# Side-chain swaps in a minibinder against a cyanobacterial CheY-like response regulator

The binder covered a helix face and a neighbouring loop on its target, a two-component response regulator of the CheY subfamily from Cyanophyceae. This surface mixed hydrophobic side chains with small hydroxyl-bearing and acidic ones.

Target sequence: MSHKQILIVDDDDTVRATVEFSLEVTTNWKILTACSGKEGLSLAQSKSPDLIILDVMMPVLDGIEVLQQLRTNISTQKIPVIFLTAKTLTQEQQKLKNLGVQGIISKPFDAINLEKQICLLLDW

Starting sequence of the 93-residue minibinder: SLPLRLYMEEDPDGPERTFTAYVQPEDAPYSLDPNNPDLLMQLRLIRTVDDDGNPLVEIYFYDADGNFLERETVLPRDAARAILRGMDRYVNQ

Predicted structure:
């Protein structure tokens, strides 16, 4: 039985709510949410989630900066990260993949298949 | 069967976290417009609770024109199955 805990970091209230609900209806995973990169870093450290779903484009502290800080902190450096991005160009997505994430999910996403995408990317 | 995608957004005006979902062919351009010519079905999903406070999901199925088809109330863990069953039942008509 899976007891996965997922942290969602996205400053868009609607996107964050949609990702959370998509996983609620398809999984028994525990979902944590953060509305900013700063809050995301704090929760990643205090809760040690099994996965961080991380928006790329956020104000103040964007997803790439959050990833960099996660990787420099020993308590969070091994947590898998999947980017959530509106970028559609192959070159832009390849640049994101080269940052050492487990994968990329495009916005908009297929809500009913989100869990399957995550499991494929993480080999879960 | 027809490869389908389900795009969803939260309704800002709902009394609870209410979501509208749009079903369209996998190869159609993304759209959250209810007048989208590629729209095959709409759903309304409402998070609610039973009398004991246990979570439930109400699912309203609508055709592409917005006509009501069916309503189901399920446990959250059963919602994905109910949605997929409804998509199969009504999209192939």
């Amino acid at each position: 039985m899976s007891h996965k805990q997922i942290l969602i970091v996205d400053d868009d209230d609607t996107v964050r709510a949609t990702v959370e609900f998509s996983l609620e209806v398809t999984t028994n995973w525990k979902i944590l949410t953060a509305c900013s990169g700063k809050e995301g870093l704090s929760l990643a450290q205090s809760k040690s989630p099994d996965l961080i779903i991380l928006d790329v484009m956020m104000p103040v502290l964007d997803g790439i900066e959050v990833l960099q800080q996660l990787r420099t902190n020993i308590s969070t450096q091994k947590i898998p990260v999947i980017f959530l991005t509106a970028k559609t160009l192959t070159q832009e997505q390849q640049k994101l993949k080269n940052l050492g994430v487990q994968g990329i999910i495009s916005k908009p996403f297929d809500a009913i298949n989100l869990e399957k995408q995550i499991c494929l990317l993480l080999d879960w | 069967s027809l490869p389908l995608r389900l795009y969803m957004e939260e309704d800002p005006d709902g009394p609870e976290r209410t979501f509208t979902a749009y079903v369209q062919p996998e190869d159609a351009p993304y759209s959250l417009d209810p007048n989208n010519p590629d729209l095959l079905m709409q759903l309304r999903l409402i998070r609610t609770v039973d009398d004991d406070g246990n979570p439930l999901v109400e699912i309203y199925f609508y055709d592409a024109d917005g006509n009501f088809l069916e309503r189901e109330t399920v446990l959250p863990r059963d919602a994905a199955r109910a949605i997929l069953r409804g998509m199969d039942r009504y999209v192939n008509q």

The helical part of the site ran from target D13 to T26, and the loop from P108 to I112. All structures and effects on binding described here were predicted by computation, and none was measured in an experiment. Each candidate was made from, and compared with, the best design up to that point, called the reference.

## Y30P

The swap Y30P, in a binder loop, was predicted to strengthen binding greatly. Proline rested against target P108, as tyrosine had, but contacts appeared elsewhere: binder Y7 reached target D110, while target T18 gained a backbone hydrogen bond with binder E10 and packing from binder F19. Proline restricts the backbone, so a stiffer loop may have helped seat the binder. Y30P was carried forward.

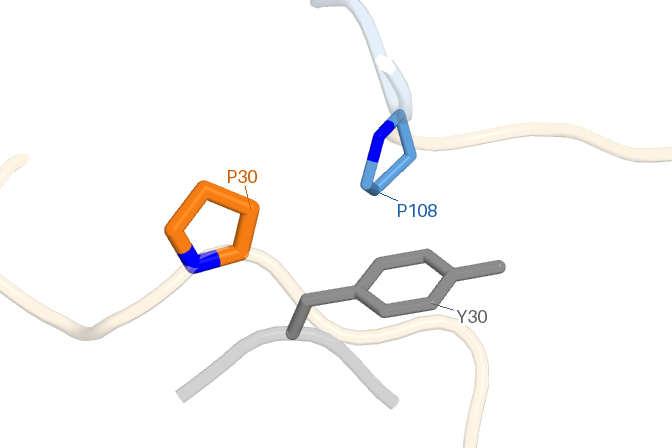
Y30P beside target P108, with the old side chain in gray, the new one in orange and the target's residues in blue. Here and below, any dashes link polar atoms that lie close in one sampled model; only those that persist from model to model count as bonds in the text.

## F19E

With F19E in the binder's second strand, the modelled interface deteriorated sharply. Phenylalanine had covered target A17, T18 and F21, whereas glutamate met only F21. Binder E10 also lost its hydrogen bond to target T18, and binder R17 its salt bridge to target E20. A carboxylate probably suited this largely nonpolar patch poorly, and F19 was retained.

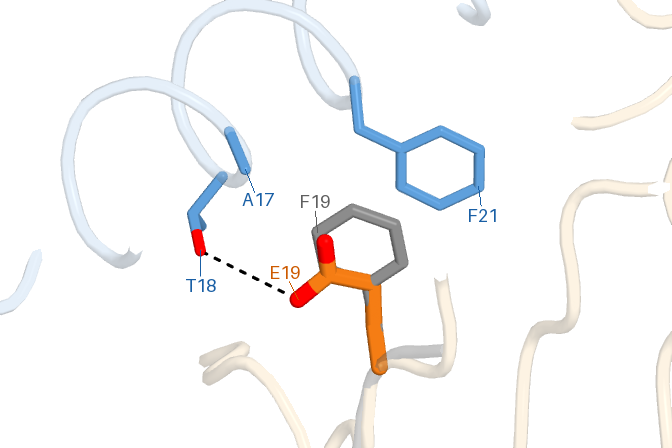
F19E with target A17, T18 and F21.

## A79L

The candidate carrying A79L in the binder's helix was a poorer predicted binder and was set aside. Leucine kept alanine's contact with target V25 and added F21, but binder I83 left target I112, and the salt bridge from binder R17 to target E20 disappeared. The extra bulk may have kept the helix from lying close.

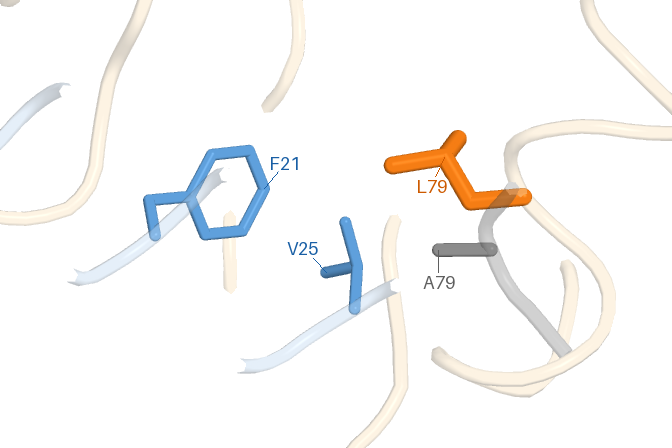
A79L with target F21 and V25.

## Y7Q and V57I

Together, Y7Q in the first strand and V57I in the fourth were predicted to destabilize the complex severely. Tyrosine had lain against target P108, F109 and D110, which glutamine only grazed; isoleucine, like valine, met target F21. Binder R17 again lost its salt bridge. Either a polar amide beside the loop or added bulk near F21 could have contributed, and neither swap was kept.

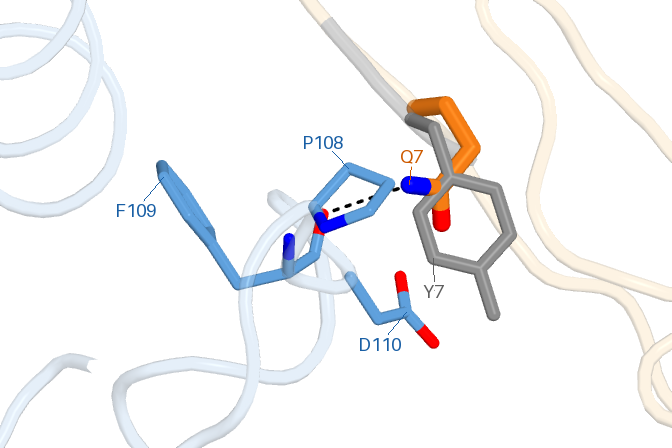
Y7Q with target P108, F109 and D110.

## P76Q

P76Q, in the binder's helix, was predicted to improve binding and entered the reference. Proline had only brushed target E24 and V25, and glutamine made similarly faint contact with these and F21, so the contacts did not explain the gain. The salt bridge from binder R17 to target E20 was lost here too, suggesting that it was dispensable.

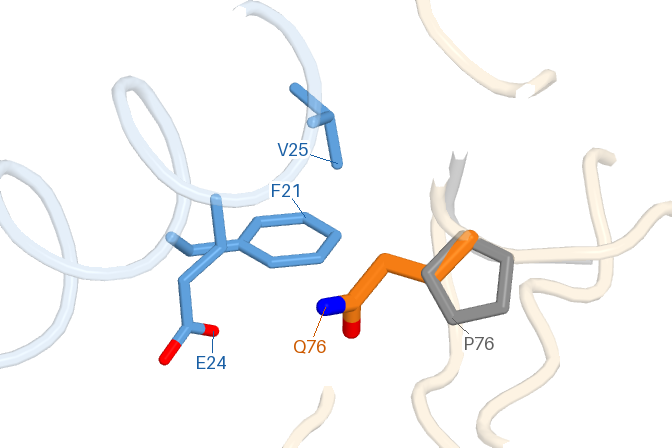
P76Q with target F21, E24 and V25.

## M8L and E10A

Pairing M8L with E10A in the first strand left predicted binding about the same, and the reference stood. Leucine preserved methionine's packing with target T18, F21 and A111 but not S22, while binder F19 lost touch with T18. Alanine, like glutamate, met target T14 and hydrogen-bonded to T18 through its backbone, a bond that needs no long side chain.

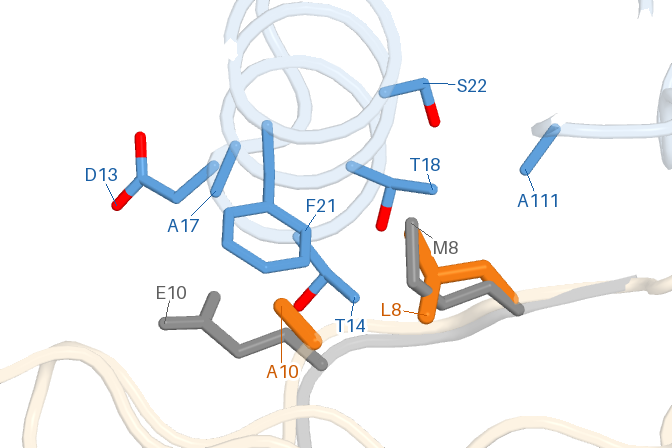
M8L and E10A with target residues including T14, T18, F21, S22 and A111.

## L45Y

In the third strand, L45Y was predicted to weaken binding greatly and was not adopted. Both side chains touched target F21, and the contacts offered no explanation. Possibly the larger, hydroxyl-bearing ring fitted badly among the other binder residues gathered around F21.

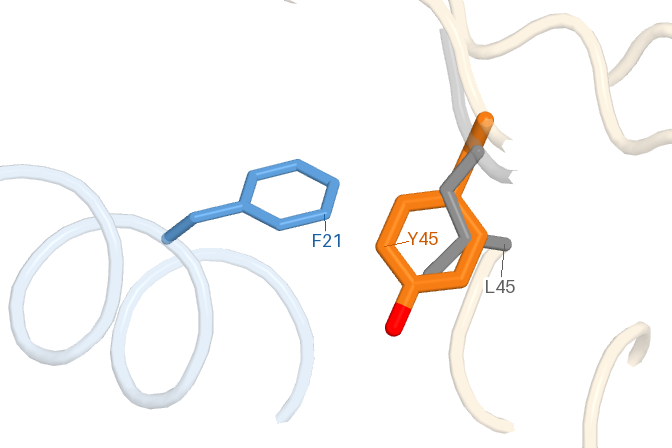
L45Y with target F21.

## E10A and E16G

The modelled interface improved when E10A in the first strand was combined with E16G in the following loop. Alanine maintained the contact with target T14 and the backbone hydrogen bond to T18. Glycine lightly touched target A17, whereas binder E16 had made no lasting contact. Removing negative charge near an acidic target surface may have helped, as may glycine's backbone freedom, but neither swap was tested alone. Both were carried forward.

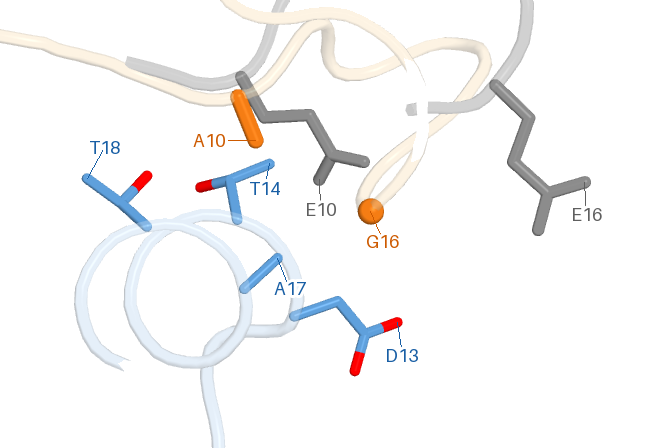
E10A and E16G with target D13, T14, A17 and T18.

## R47L and A79L

Combining R47L in the third strand with A79L in the helix gave a much poorer predicted binder, which was discarded. Both leucines lay against target F21, but position 47 lost its salt bridge to target E24 and position 79 its contact with V25. Although binder Q76 now reached V25, binder M8, V57 and A80 parted from target S22, F21 and T26, respectively. Lost charge pairing and crowding may have compounded each other.

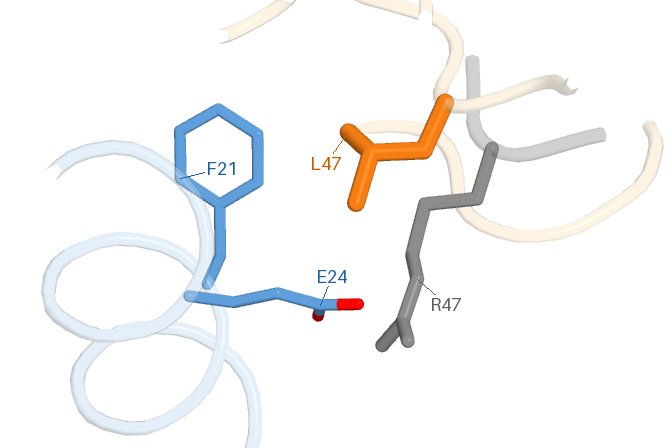
R47L with target F21 and E24.

## L4M

L4M, in the first strand, had no appreciable effect on predicted binding and was not kept. Leucine and methionine alike only skimmed target D110, consistent with a position at the margin of the interface.

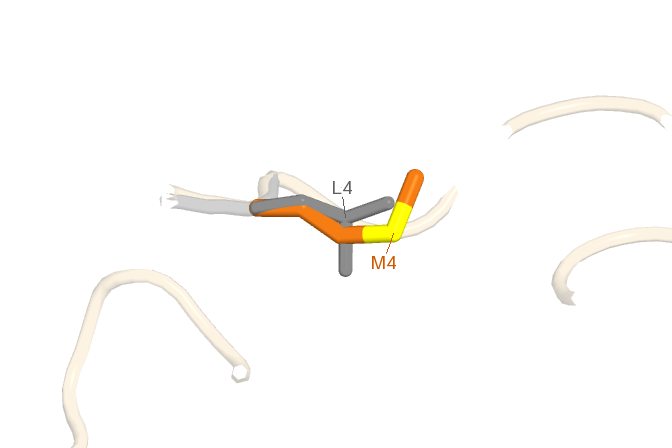
L4M, with no target residue near enough to be drawn.

## M8S and A10S

The first-strand swaps M8S and A10S were predicted to impair binding, so the reference stayed. Methionine had fitted against target T18, F21, S22 and A111, whereas serine scarcely reached T18, F109 and A111. Binder A80 also lost target T26. Because position 10 kept its contacts with target T14 and T18, lost packing at position 8 seemed the likelier cause, though the pair did not isolate it.

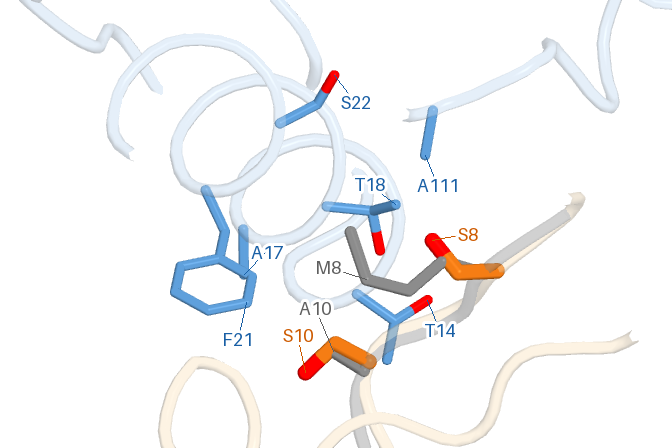
M8S and A10S with target T14, A17, T18, F21, S22 and A111.

## Y7V

The predicted stability of the complex was essentially unchanged by Y7V, and tyrosine was retained. Valine held on to target P108 but gave up F109 and D110. The ring's wider reach therefore appeared unnecessary, at least when a hydrophobic residue well suited to a strand took its place.

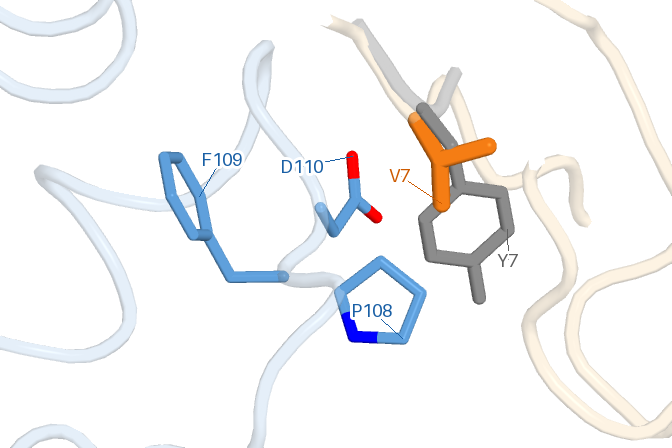
Y7V with target P108, F109 and D110.

## R77A

R77A, in the binder's helix, gave a comparable predicted binder and was not carried forward. Arginine and alanine each made only glancing contact with target V25, so the long charged side chain probably added little to the interface.

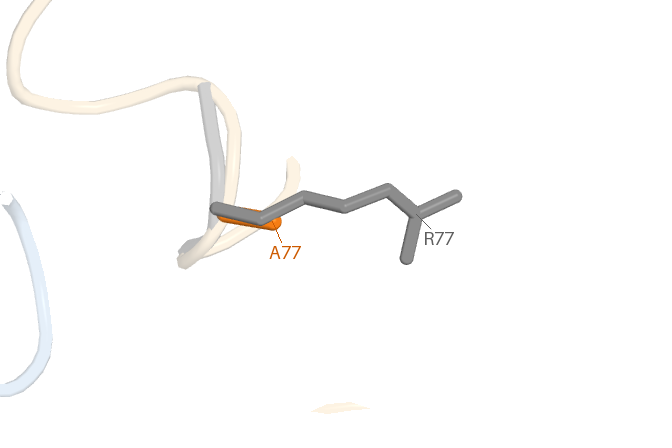
R77A, with no target residue close enough to appear.

## Y7V and M8Q

When Y7V was joined by M8Q in the first strand, the modelled interface deteriorated markedly, and the pair was dropped. Valine again met only target P108. Glutamine kept target T18 and A111 and hydrogen-bonded to S22, but lost methionine's contact with F21. Since Y7V alone had been neutral, the result implicated M8Q, at least alongside valine. A hydrogen bond apparently could not repay the cost of placing an amide in this mostly nonpolar site.

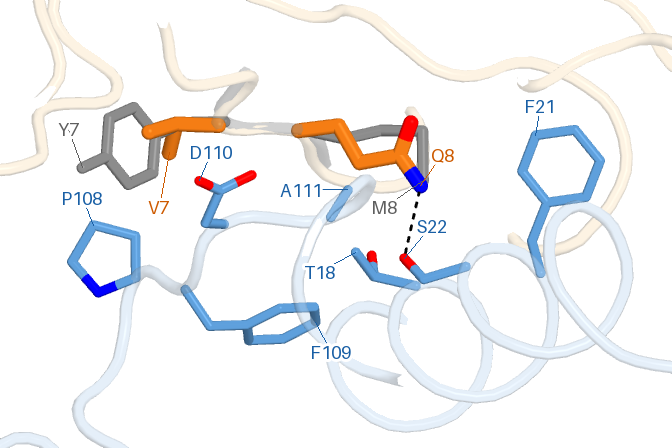
Y7V and M8Q with target T18, F21, S22 and P108 through A111.

## A80L

Predicted binding held roughly steady with A80L in the helix, and alanine stayed. Leucine kept the contact with target T26 and extended to I112, while binder L84 lost its own contact with I112. One hydrophobic contact seemed simply to have replaced another.

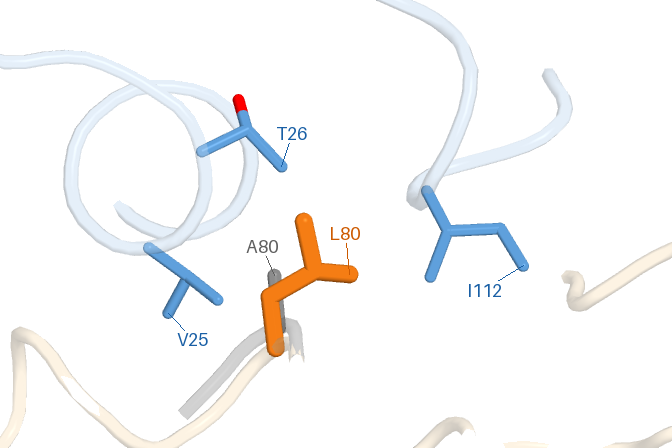
A80L with target V25, T26 and I112.

## R47L

On its own, R47L was predicted to destabilize the complex and was not adopted. Leucine preserved the packing against target F21 but could not form arginine's salt bridge with E24, and binder A80 lost target T26. Arginine probably suited this site by offering both an aliphatic stem and a positive tip. The penalty was smaller than when A79L accompanied it, in keeping with a separate cost for that swap.

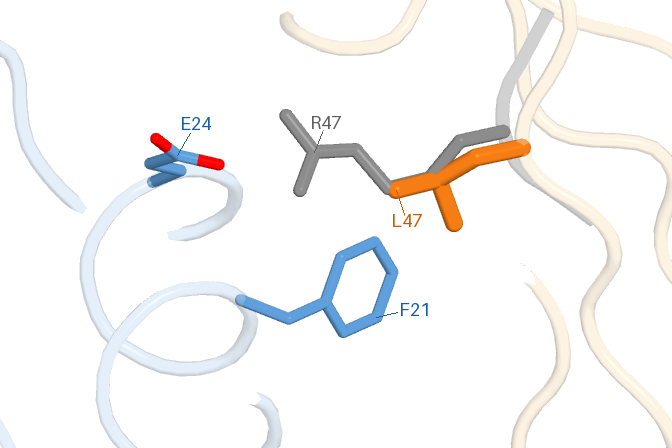
R47L beside target F21 and E24.

## The highest-ranked design

The best candidate carried Y30P, P76Q, E10A and E16G. It was a far better predicted binder than the starting design, and its interface was modelled with confidence.

Final sequence: SLPLRLYMEADPDGPGRTFTAYVQPEDAPPSLDPNNPDLLMQLRLIRTVDDDGNPLVEIYFYDADGNFLERETVLQRDAARAILRGMDRYVNQ

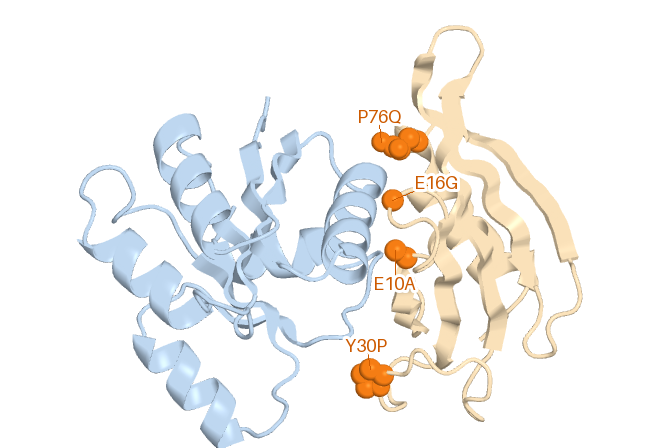
The whole final complex, with the target in pale blue, the binder in pale orange and the side chains that differ from the start as orange spheres.

## What the target asked of a binder

The predictions favored a hydrophobic cluster around target F21, formed by binder M8, F19, L45 and V57, with R47 both joining the cluster and pairing with target E24. Position 8 appeared to need a sizeable nonpolar side chain, either methionine or leucine. Phenylalanine was preferred to glutamate at 19, and leucine to tyrosine at 45.

In the favored model, the binder's first strand made backbone hydrogen bonds from L6 to target D110 and A111, and from A10 to T18, while binder R5 paired with D110; positions 5 and 6 were never varied. Against target P108, the predictions favored proline at binder position 30 and accepted tyrosine or valine at 7. They also favored glutamine at 76, alanine at 10 together with glycine at 16, and a small residue at 79, in the helix whose I83 and L84 covered target I112.

The changes to avoid, by these predictions, were polar or charged replacements at binder positions 8 and 19, extra bulk at 45 or 79, and loss of the positive charge at 47.